Mutating a minibinder against a Bacillaceae thiamine-binding protein domain

The target is a thiamine-binding protein domain-containing protein from Bacillaceae, possibly just one domain of it: MSTVLAGIQLLPNLKEDHTGGMIDHSLQLVEKSGLRYEVGPLETVVEGDLDSVMSLIQSIQEDAIQTGADELLSHVKIHYRKDGVSFEDKK

The starting design is a 67-residue minibinder: GESIREKARRIVRRSPNEAVGHQGGIAYLVMRLVRETGRDSFEDIERLTREAARMVLQVRAEVRAEQ

Backbone model:
């Protein structure tokens, strides 16, 4: 099973006190996905098979709009290798 | 309003255990810079993210020096 790493930066167009809440809600989606993840100051990195990672990213986009963002700028970086990429590979 | 630098100081003080504060606070600073500059290309977002992170780090050093 080949895993990818995806760095996900979410930049919603919301007021300050709503921006943090939206990002926290998105992190709940990440946690519920069951994928391994690390939260950093600029982005959240997830590890998983490509289909699961892409589905999670899609859910996050849809959820942000449904919870009140007028727009969401998302920077997503994906590292994909035939033999897989893991958090341990990025040390 | 609060200046971007004053906002960065609040982010640092709310999250004293984190080097750059909560992800949400930095996301807000980036989007504020986007709206103030009118620049929102993907390259601009990366540059503004580095700018926001650098500002938070510099302010963190200043806050620590005050204590």
């Amino acid at each position: 099973m080949s895993t990818v790493l995806a760095g996900i930066q979410l930049l919603p167009n919301l007021k300050e006190d709503h921006t943090g809440g939206m990002i926290d809600h998105s992190l709940q989606l990440v946690e519920k996905s069951g994928l391994r993840y690390e939260v950093g100051p600029l982005e959240t990195v997830v590890e998983g098979d490509l289909d699961s990672v892409m589905s999670l990213i899609q859910s996050i986009q849809e959820d942000a709009i449904q919870t009140g963002a007028d727009e969401l700028l998302s920077h997503v970086k994906i590292h994909y290798r035939k033999d897989g990429v893991s958090f341990e590979d990025k040390k | 309003g609060e200046s971007i630098r004053e906002k960065a100081r609040r982010i640092v003080r709310r999250s004293p255990n984190e080097a750059v504060g909560h992800q949400g606070g930095i996301a807000y600073l980036v989007m504020r810079l986007v709206r103030e500059t009118g620049r929102d290309s993907f390259e601009d977002i990366e540059r503004l993210t580095r700018e926001a992170a650098r500002m938070v780090l510099q302010v963190r050093a200043e806050v620590r020096a005050e204590q």

The site includes target strand residues Q9, L11, T44, L73 and H75, a loop from G40 to E43, and another loop around E16. The binder starts with helix 1 offering positive side chains to target E16, helix 2 touching both loops and target L11, and helix 3 lying against the strands and target L42. All structures and binding effects here are predictions; nothing is measured. Each design is compared with the baseline, meaning the best design so far.

Try Q23K, in helix 2, and binding to the target drops sharply, per the model. Binder Q23 rests against target I23 and P41 to E43, and hydrogen-bonds to T44 and the backbone of G40 and E43. The lysine variant cannot be placed reliably, probably because an amine cannot both donate and accept hydrogen bonds as the amide does. Q23 stays.

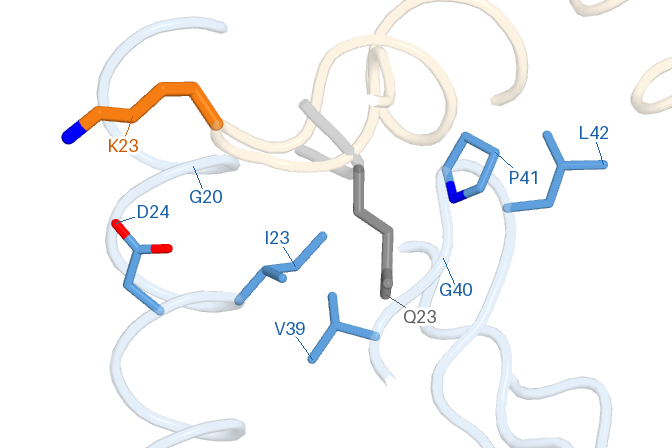
Q23K laid onto the earlier pose, with the old side chain gray, the new one orange, and target residues including I23 and V39 to L42 blue. Here and below, any dashes link polar atoms that lie close in one sampled model; the description keeps to bonds found in a majority of the models.

In this binder, V20A with H22S boosts predicted binding. Neither helix 2 position had a steady contact before. Now binder A20 grazes target I23, D24, L27 and V39, S22 meets target P41, and Q23 gains a backbone-to-backbone hydrogen bond with that proline. Smaller side chains may let the helix settle closer, though neither mutation can be credited alone. Both enter the baseline.

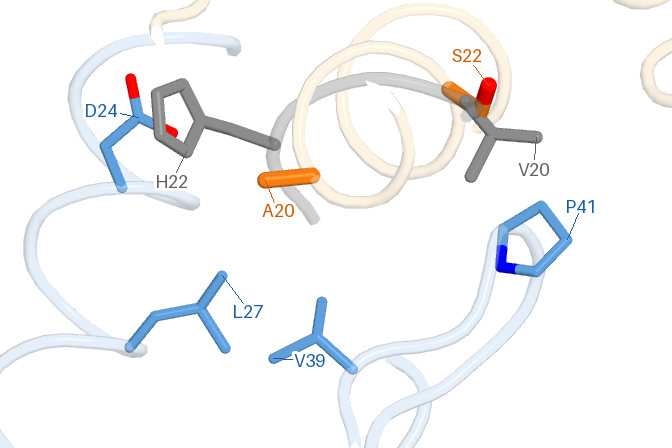
V20A and H22S near target D24, L27, V39 and P41, with the old binder laid onto the new pose.

The variant with N17H and R32D shows a loss in computed affinity. Binder loop residue 17 gives up a light touch on target V39, while position 32 in helix 2 has no steady contact either way. Binder S22 and the Q23 backbone lose their hold on target P41, so the cost may be indirect. Neither mutation is kept.

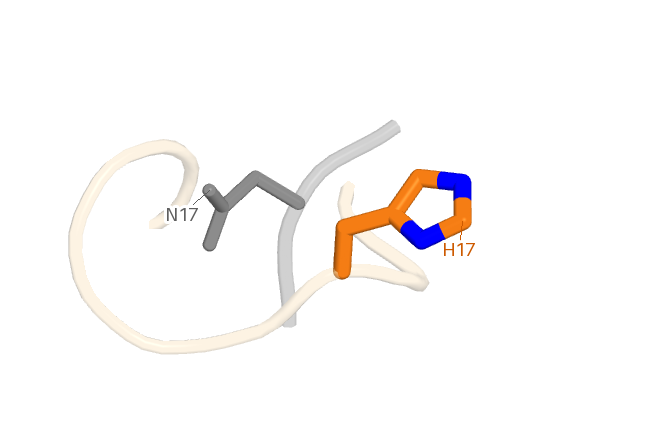
N17H, with the old binder laid onto the new pose and no target residue near enough to draw.

Try M31S, in helix 2, and modelled binding falls steeply. The methionine lay against target L11, whereas serine hydrogen-bonds to the backbone of target P12. The pose shifts, and binder A19 and S22 come away from target V39 to P41. In this setting the new bond apparently cannot pay for the lost packing, and the baseline stands.

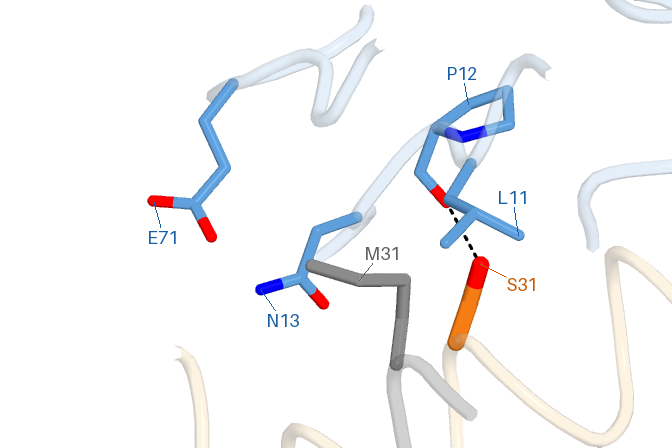
M31S beside target L11, P12, N13 and E71.

The loop mutation E18D boosts predicted binding and is carried forward. Neither acid touches the target steadily, so there is no direct explanation. Aspartate often stabilizes the start of a helix and might do that for helix 2. Elsewhere, binder R10, A19 and Y28 pick up target E16, P41 and K15 respectively, while binder T49 loses its hydrogen bond to target Q9.

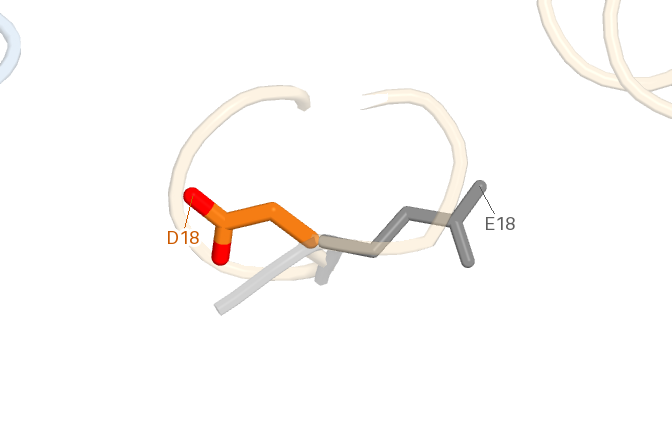
E18D, with no target residue near enough to draw.

Pairing I26R in helix 2 with R60K in helix 3 gives a large loss in predicted affinity. Binder I26 sat against target L42, and arginine reaches both L42 and P41. However, binder K60 lacks the old contact with target P41, and binder A19 leaves target V39 to P41. A long, charged side chain at 26 may suit this nonpolar patch poorly, but either mutation could be responsible. Both are dropped.

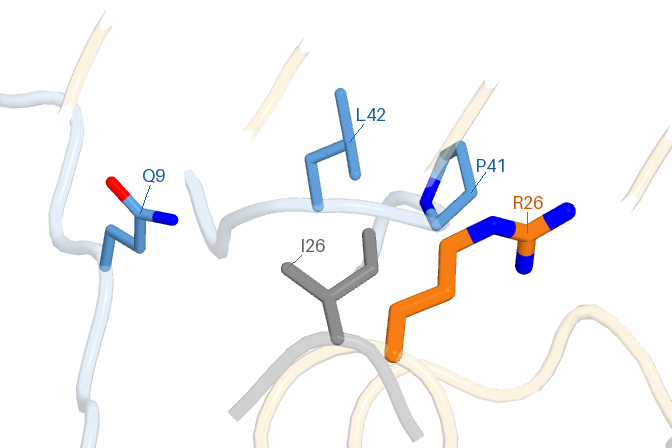
I26R beside target Q9, P41 and L42.

Try R10Y with M31E, and binding drops heavily in the model. In helix 1, tyrosine removes the salt bridge to target E16. In helix 2, methionine had been lying against target L11, N13 and E71, while glutamate only brushes N13. Losing a charge pair and putting an acid near target E71 could both hurt. The baseline is unchanged.

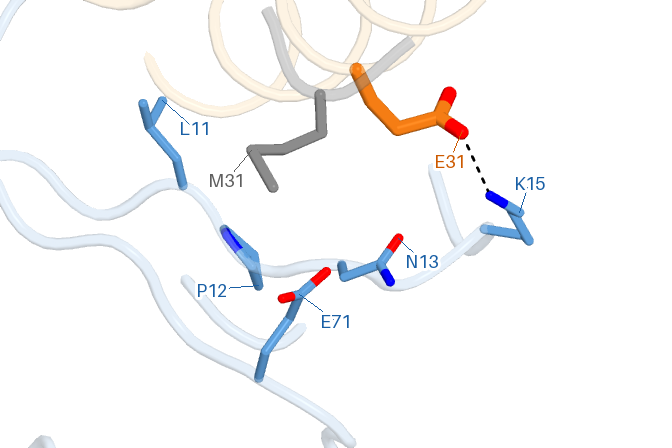
M31E among target L11, P12, N13, K15 and E71.

Together, A19P, G24A and I45K reduce predicted binding. In helix 2, proline keeps alanine's contacts with target V39 to P41, and A24 only skims target T19, G20 and I23. In helix 3, K45 still meets target L73 and adds a salt bridge to E71. That may be outweighed by losses elsewhere, including the hydrogen bond from binder T49 to target H75. The set is not kept.

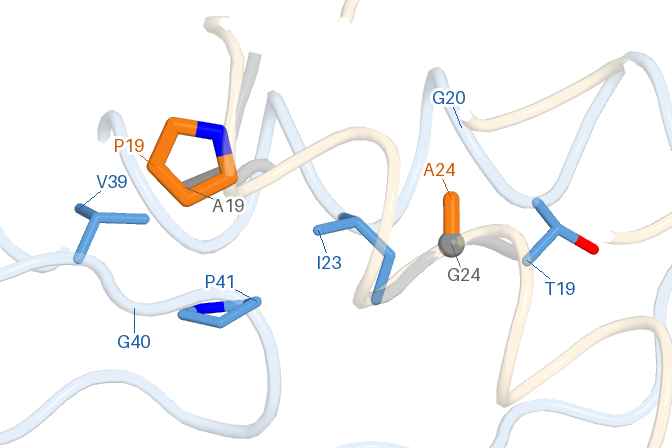
A19P and G24A beside target T19, G20, I23 and V39 to P41.

Variant L57W, in helix 3, comes out with a loss in computed affinity. Leucine fits against target P41 and L42, but tryptophan finds no steady contact, and binder I26 also loses target L42. The ring is probably too bulky for this spot, so leucine stays.

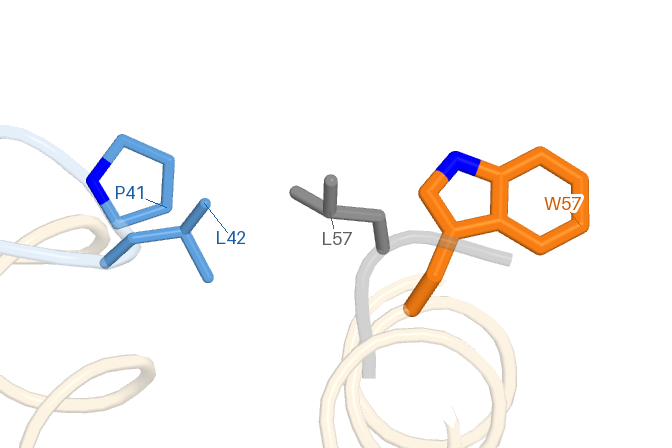
L57W beside target P41 and L42.

Try G21A and M31L, both in helix 2, and predicted binding drops sharply. Position 21 has no steady contact before or after. Leucine keeps target L11 and adds P12, but gives up N13 and E71. Binder A19, S22 and the Q23 backbone all lose target P41, which suggests that the helix sits less well. Neither mutation is carried forward.

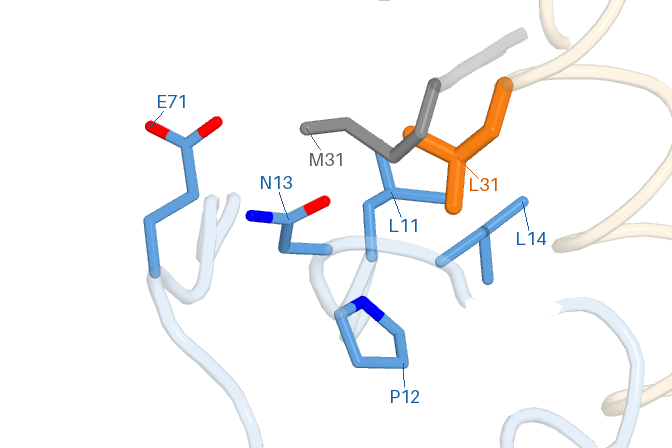
M31L near target L11 to L14 and E71.

In helix 1, K7Y greatly reduces modelled binding. Lysine formed a salt bridge with target E16. Tyrosine still touches that glutamate and hydrogen-bonds to it, but has no charge, and binder A19 and S22 lose contacts at the other target loop. The acidic side of the site seems to favor a positive partner, and K7 stays.

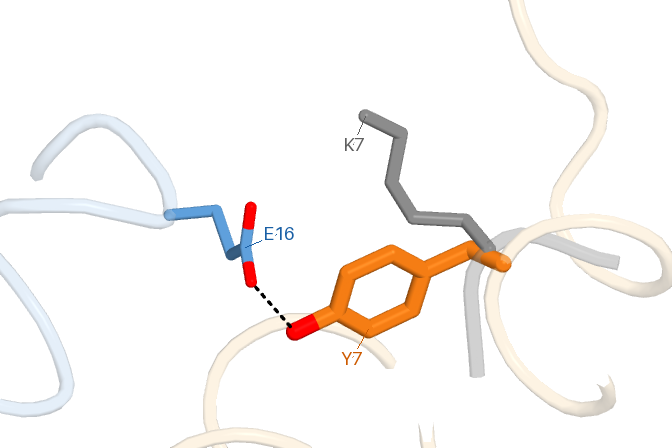
K7Y beside target E16.

The design combining A19P, M31S and A53E shows a gain in predicted affinity and becomes the baseline. Binder P19 keeps target V39 to P41, while S31 trades methionine's packing for light touches on target N13 and L14. In helix 3, E53 retains alanine's contact with target L42 and is long enough to hydrogen-bond to target Q9. That bond may help, though A53E is not tested alone. M31S fared badly by itself, so its companions or the changed baseline evidently matter.

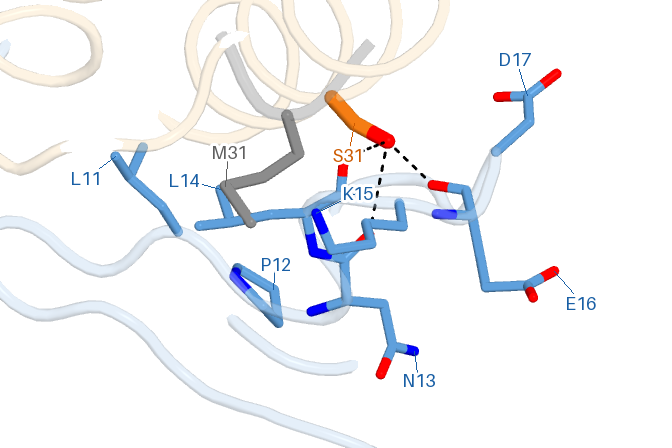
M31S alongside the target stretch from L11 to D17.

Try S31P, E53G and L57F together, and binding falls a long way, per the model. Binder P31 rests on target N13 and F57 keeps target P41 and L42, but G53 loses both target Q9 and L42. Proline and glycine within helices also tend to destabilize them, which may add to the cost. None of these is kept.

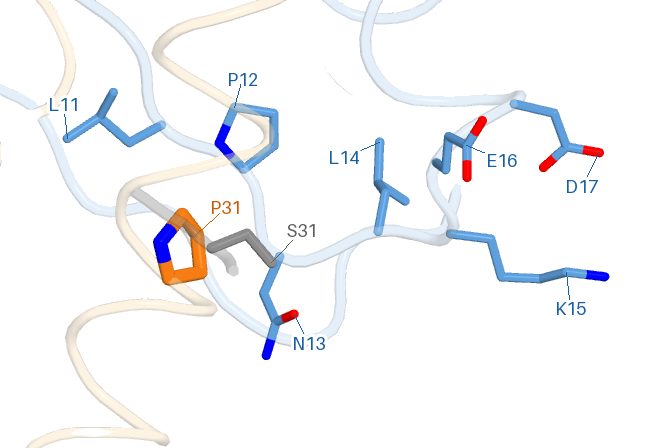
S31P alongside the target stretch from L11 to D17.

In helix 3, T49M reduces predicted binding. Threonine touches target H75 and hydrogen-bonds to it. Methionine spreads across target Q9, L11 and H75, but the bond is gone. A small hydroxyl side chain appears to suit the polar neighbors better than extra nonpolar surface does, so T49 remains.

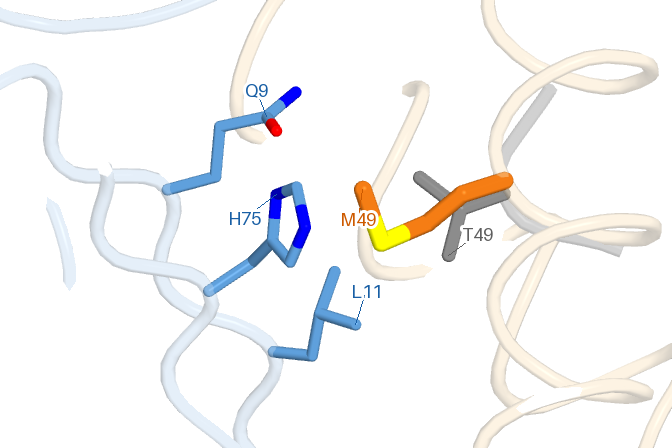
T49M beside target Q9, L11 and H75.

Variant V30M, in helix 2, gives essentially no change in computed affinity. Both side chains lie against target L11, and the longer one finds no new partner. Either seems to supply enough nonpolar contact, and the baseline keeps valine.

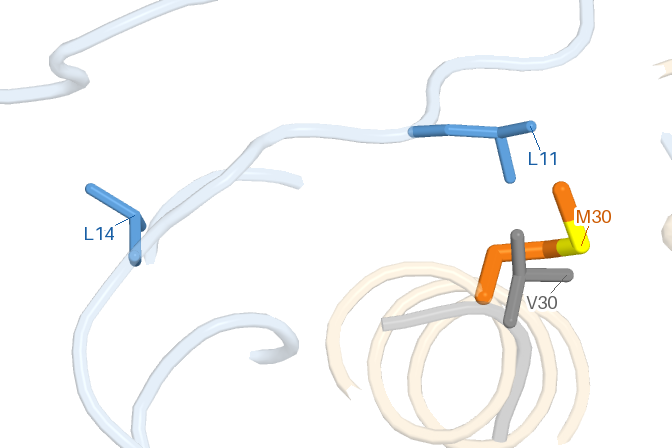
V30M beside target L11 and L14.

Try Y28K, in helix 2, and modelled binding rises. The tyrosine has no steady contact in this baseline, whereas lysine lies against target T19. Binder K7 also gains a salt bridge to target D17, and binder V34 meets target L14 and K15. A flexible, positive side chain may help this acid-bearing loop settle against the binder. K28 joins the baseline.

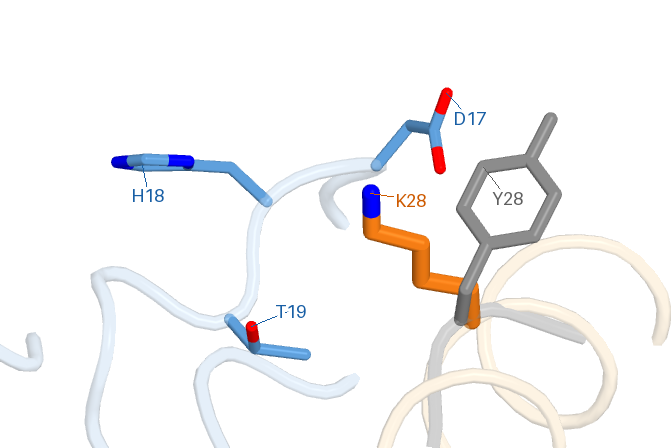
Y28K beside target D17, H18 and T19.

In this binder, K7N strongly reduces predicted binding. The salt bridge from helix 1 to target D17 disappears, and the shorter, neutral asparagine makes no steady contact. Taken with K7Y, this suggests that the position needs a positive charge with enough reach. Lysine is retained.

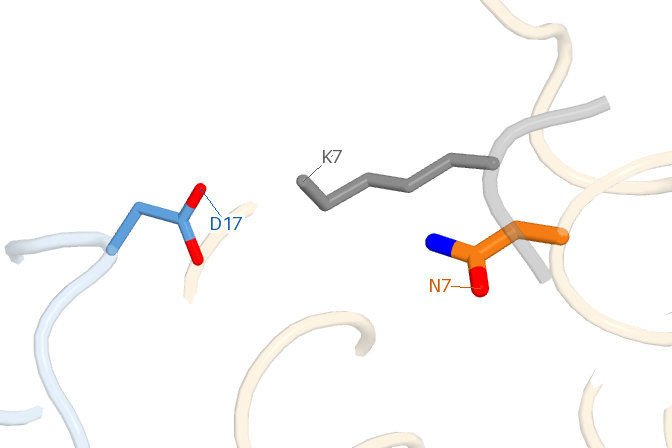
K7N beside target D17.

The variant with K28Y and M55R shows a loss in expected affinity. Back in helix 2, tyrosine only grazes target D17 and T19, and position 55 in helix 3 has no steady contact either way. Binder K7 loses target D17, while binder V34 and I45 lose target L14. This looks like the Y28K gain being undone, although M55R may contribute. Both are discarded.

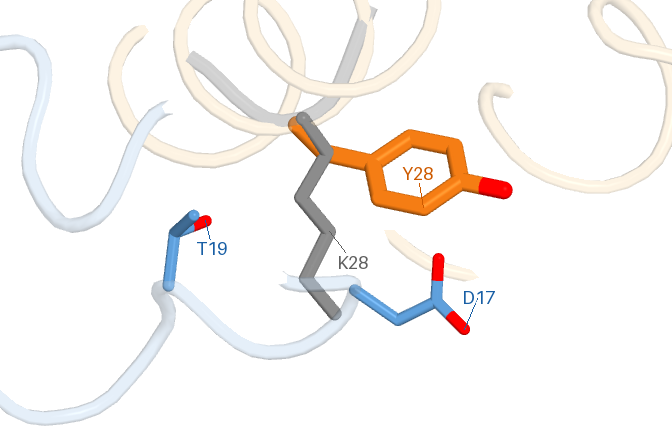
K28Y beside target D17 and T19.

Try E53K, in helix 3, and binding drops, per the model. Lysine hydrogen-bonds to target Q9 and rests on L42 just as glutamate does, so the contacts don't explain the result. The reversed charge might matter, perhaps within the arginine-rich helix itself. E53 stays.

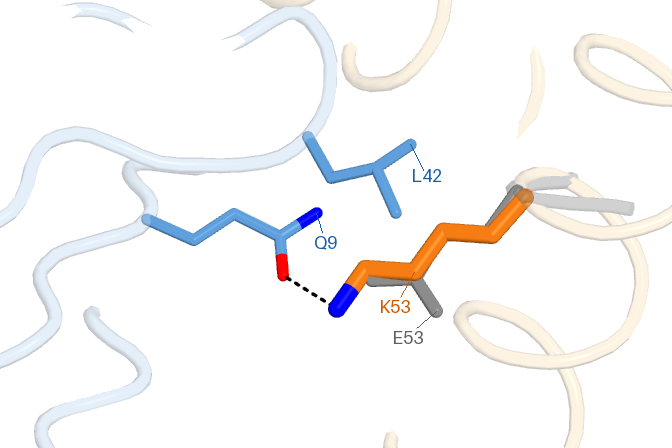
E53K beside target Q9 and L42.

The best design overall carries E18D, A19P, V20A, H22S, Y28K, M31S and A53E. It is predicted to bind far better than the start, and its interface is modelled with confidence. Its sequence is: GESIREKARRIVRRSPNDPAGSQGGIAKLVSRLVRETGRDSFEDIERLTREAERMVLQVRAEVRAEQ

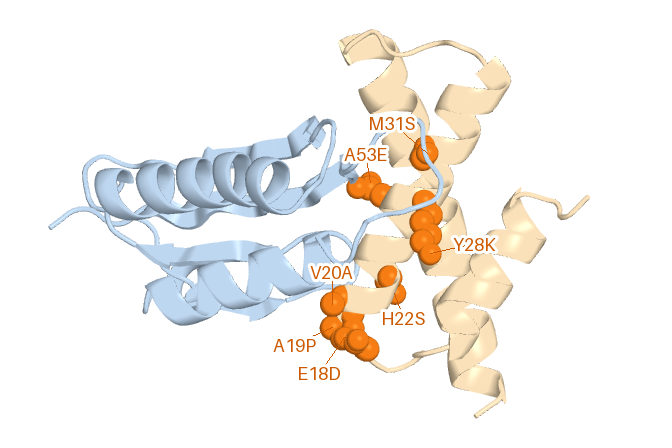
The final complex, with the target pale blue, the binder pale orange, and side chains that differ from the start as orange spheres.

The predictions favor a binder that closely surrounds the target loop from G40 to E43. Glutamine at binder position 23 supplies hydrogen bonds to that loop's backbone and to target T44. Around it go compact residues at 19, 20 and 22, with moderately sized nonpolar side chains at 26 and 57 against target L42, and R60 against target P41. Aspartate is preferred to glutamate at binder position 18, even without a steady contact. Over the strands, the favored arrangement has binder A27 and a valine or methionine at 30 on target L11, binder I45 on target L73 and L14, threonine at 49 bonding to target H75, and glutamate at 53 bonding to target Q9.

At the target loop from L14 to T19, the predictions favor lysines at binder positions 7 and 28. In the final model, binder S31 also hydrogen-bonds to this loop's backbone, with binder V34, R35 and D40 gathered around target K15, although serine's value depends on the surrounding sequence. The changes to avoid, by these predictions, are a neutral residue at binder position 7, lysine at 23 or 53, methionine at 49 and tryptophan at 57. Arginine at 26, glycine at 53, and glutamate, leucine or proline at 31 are also suspect, but each appears only alongside other mutations.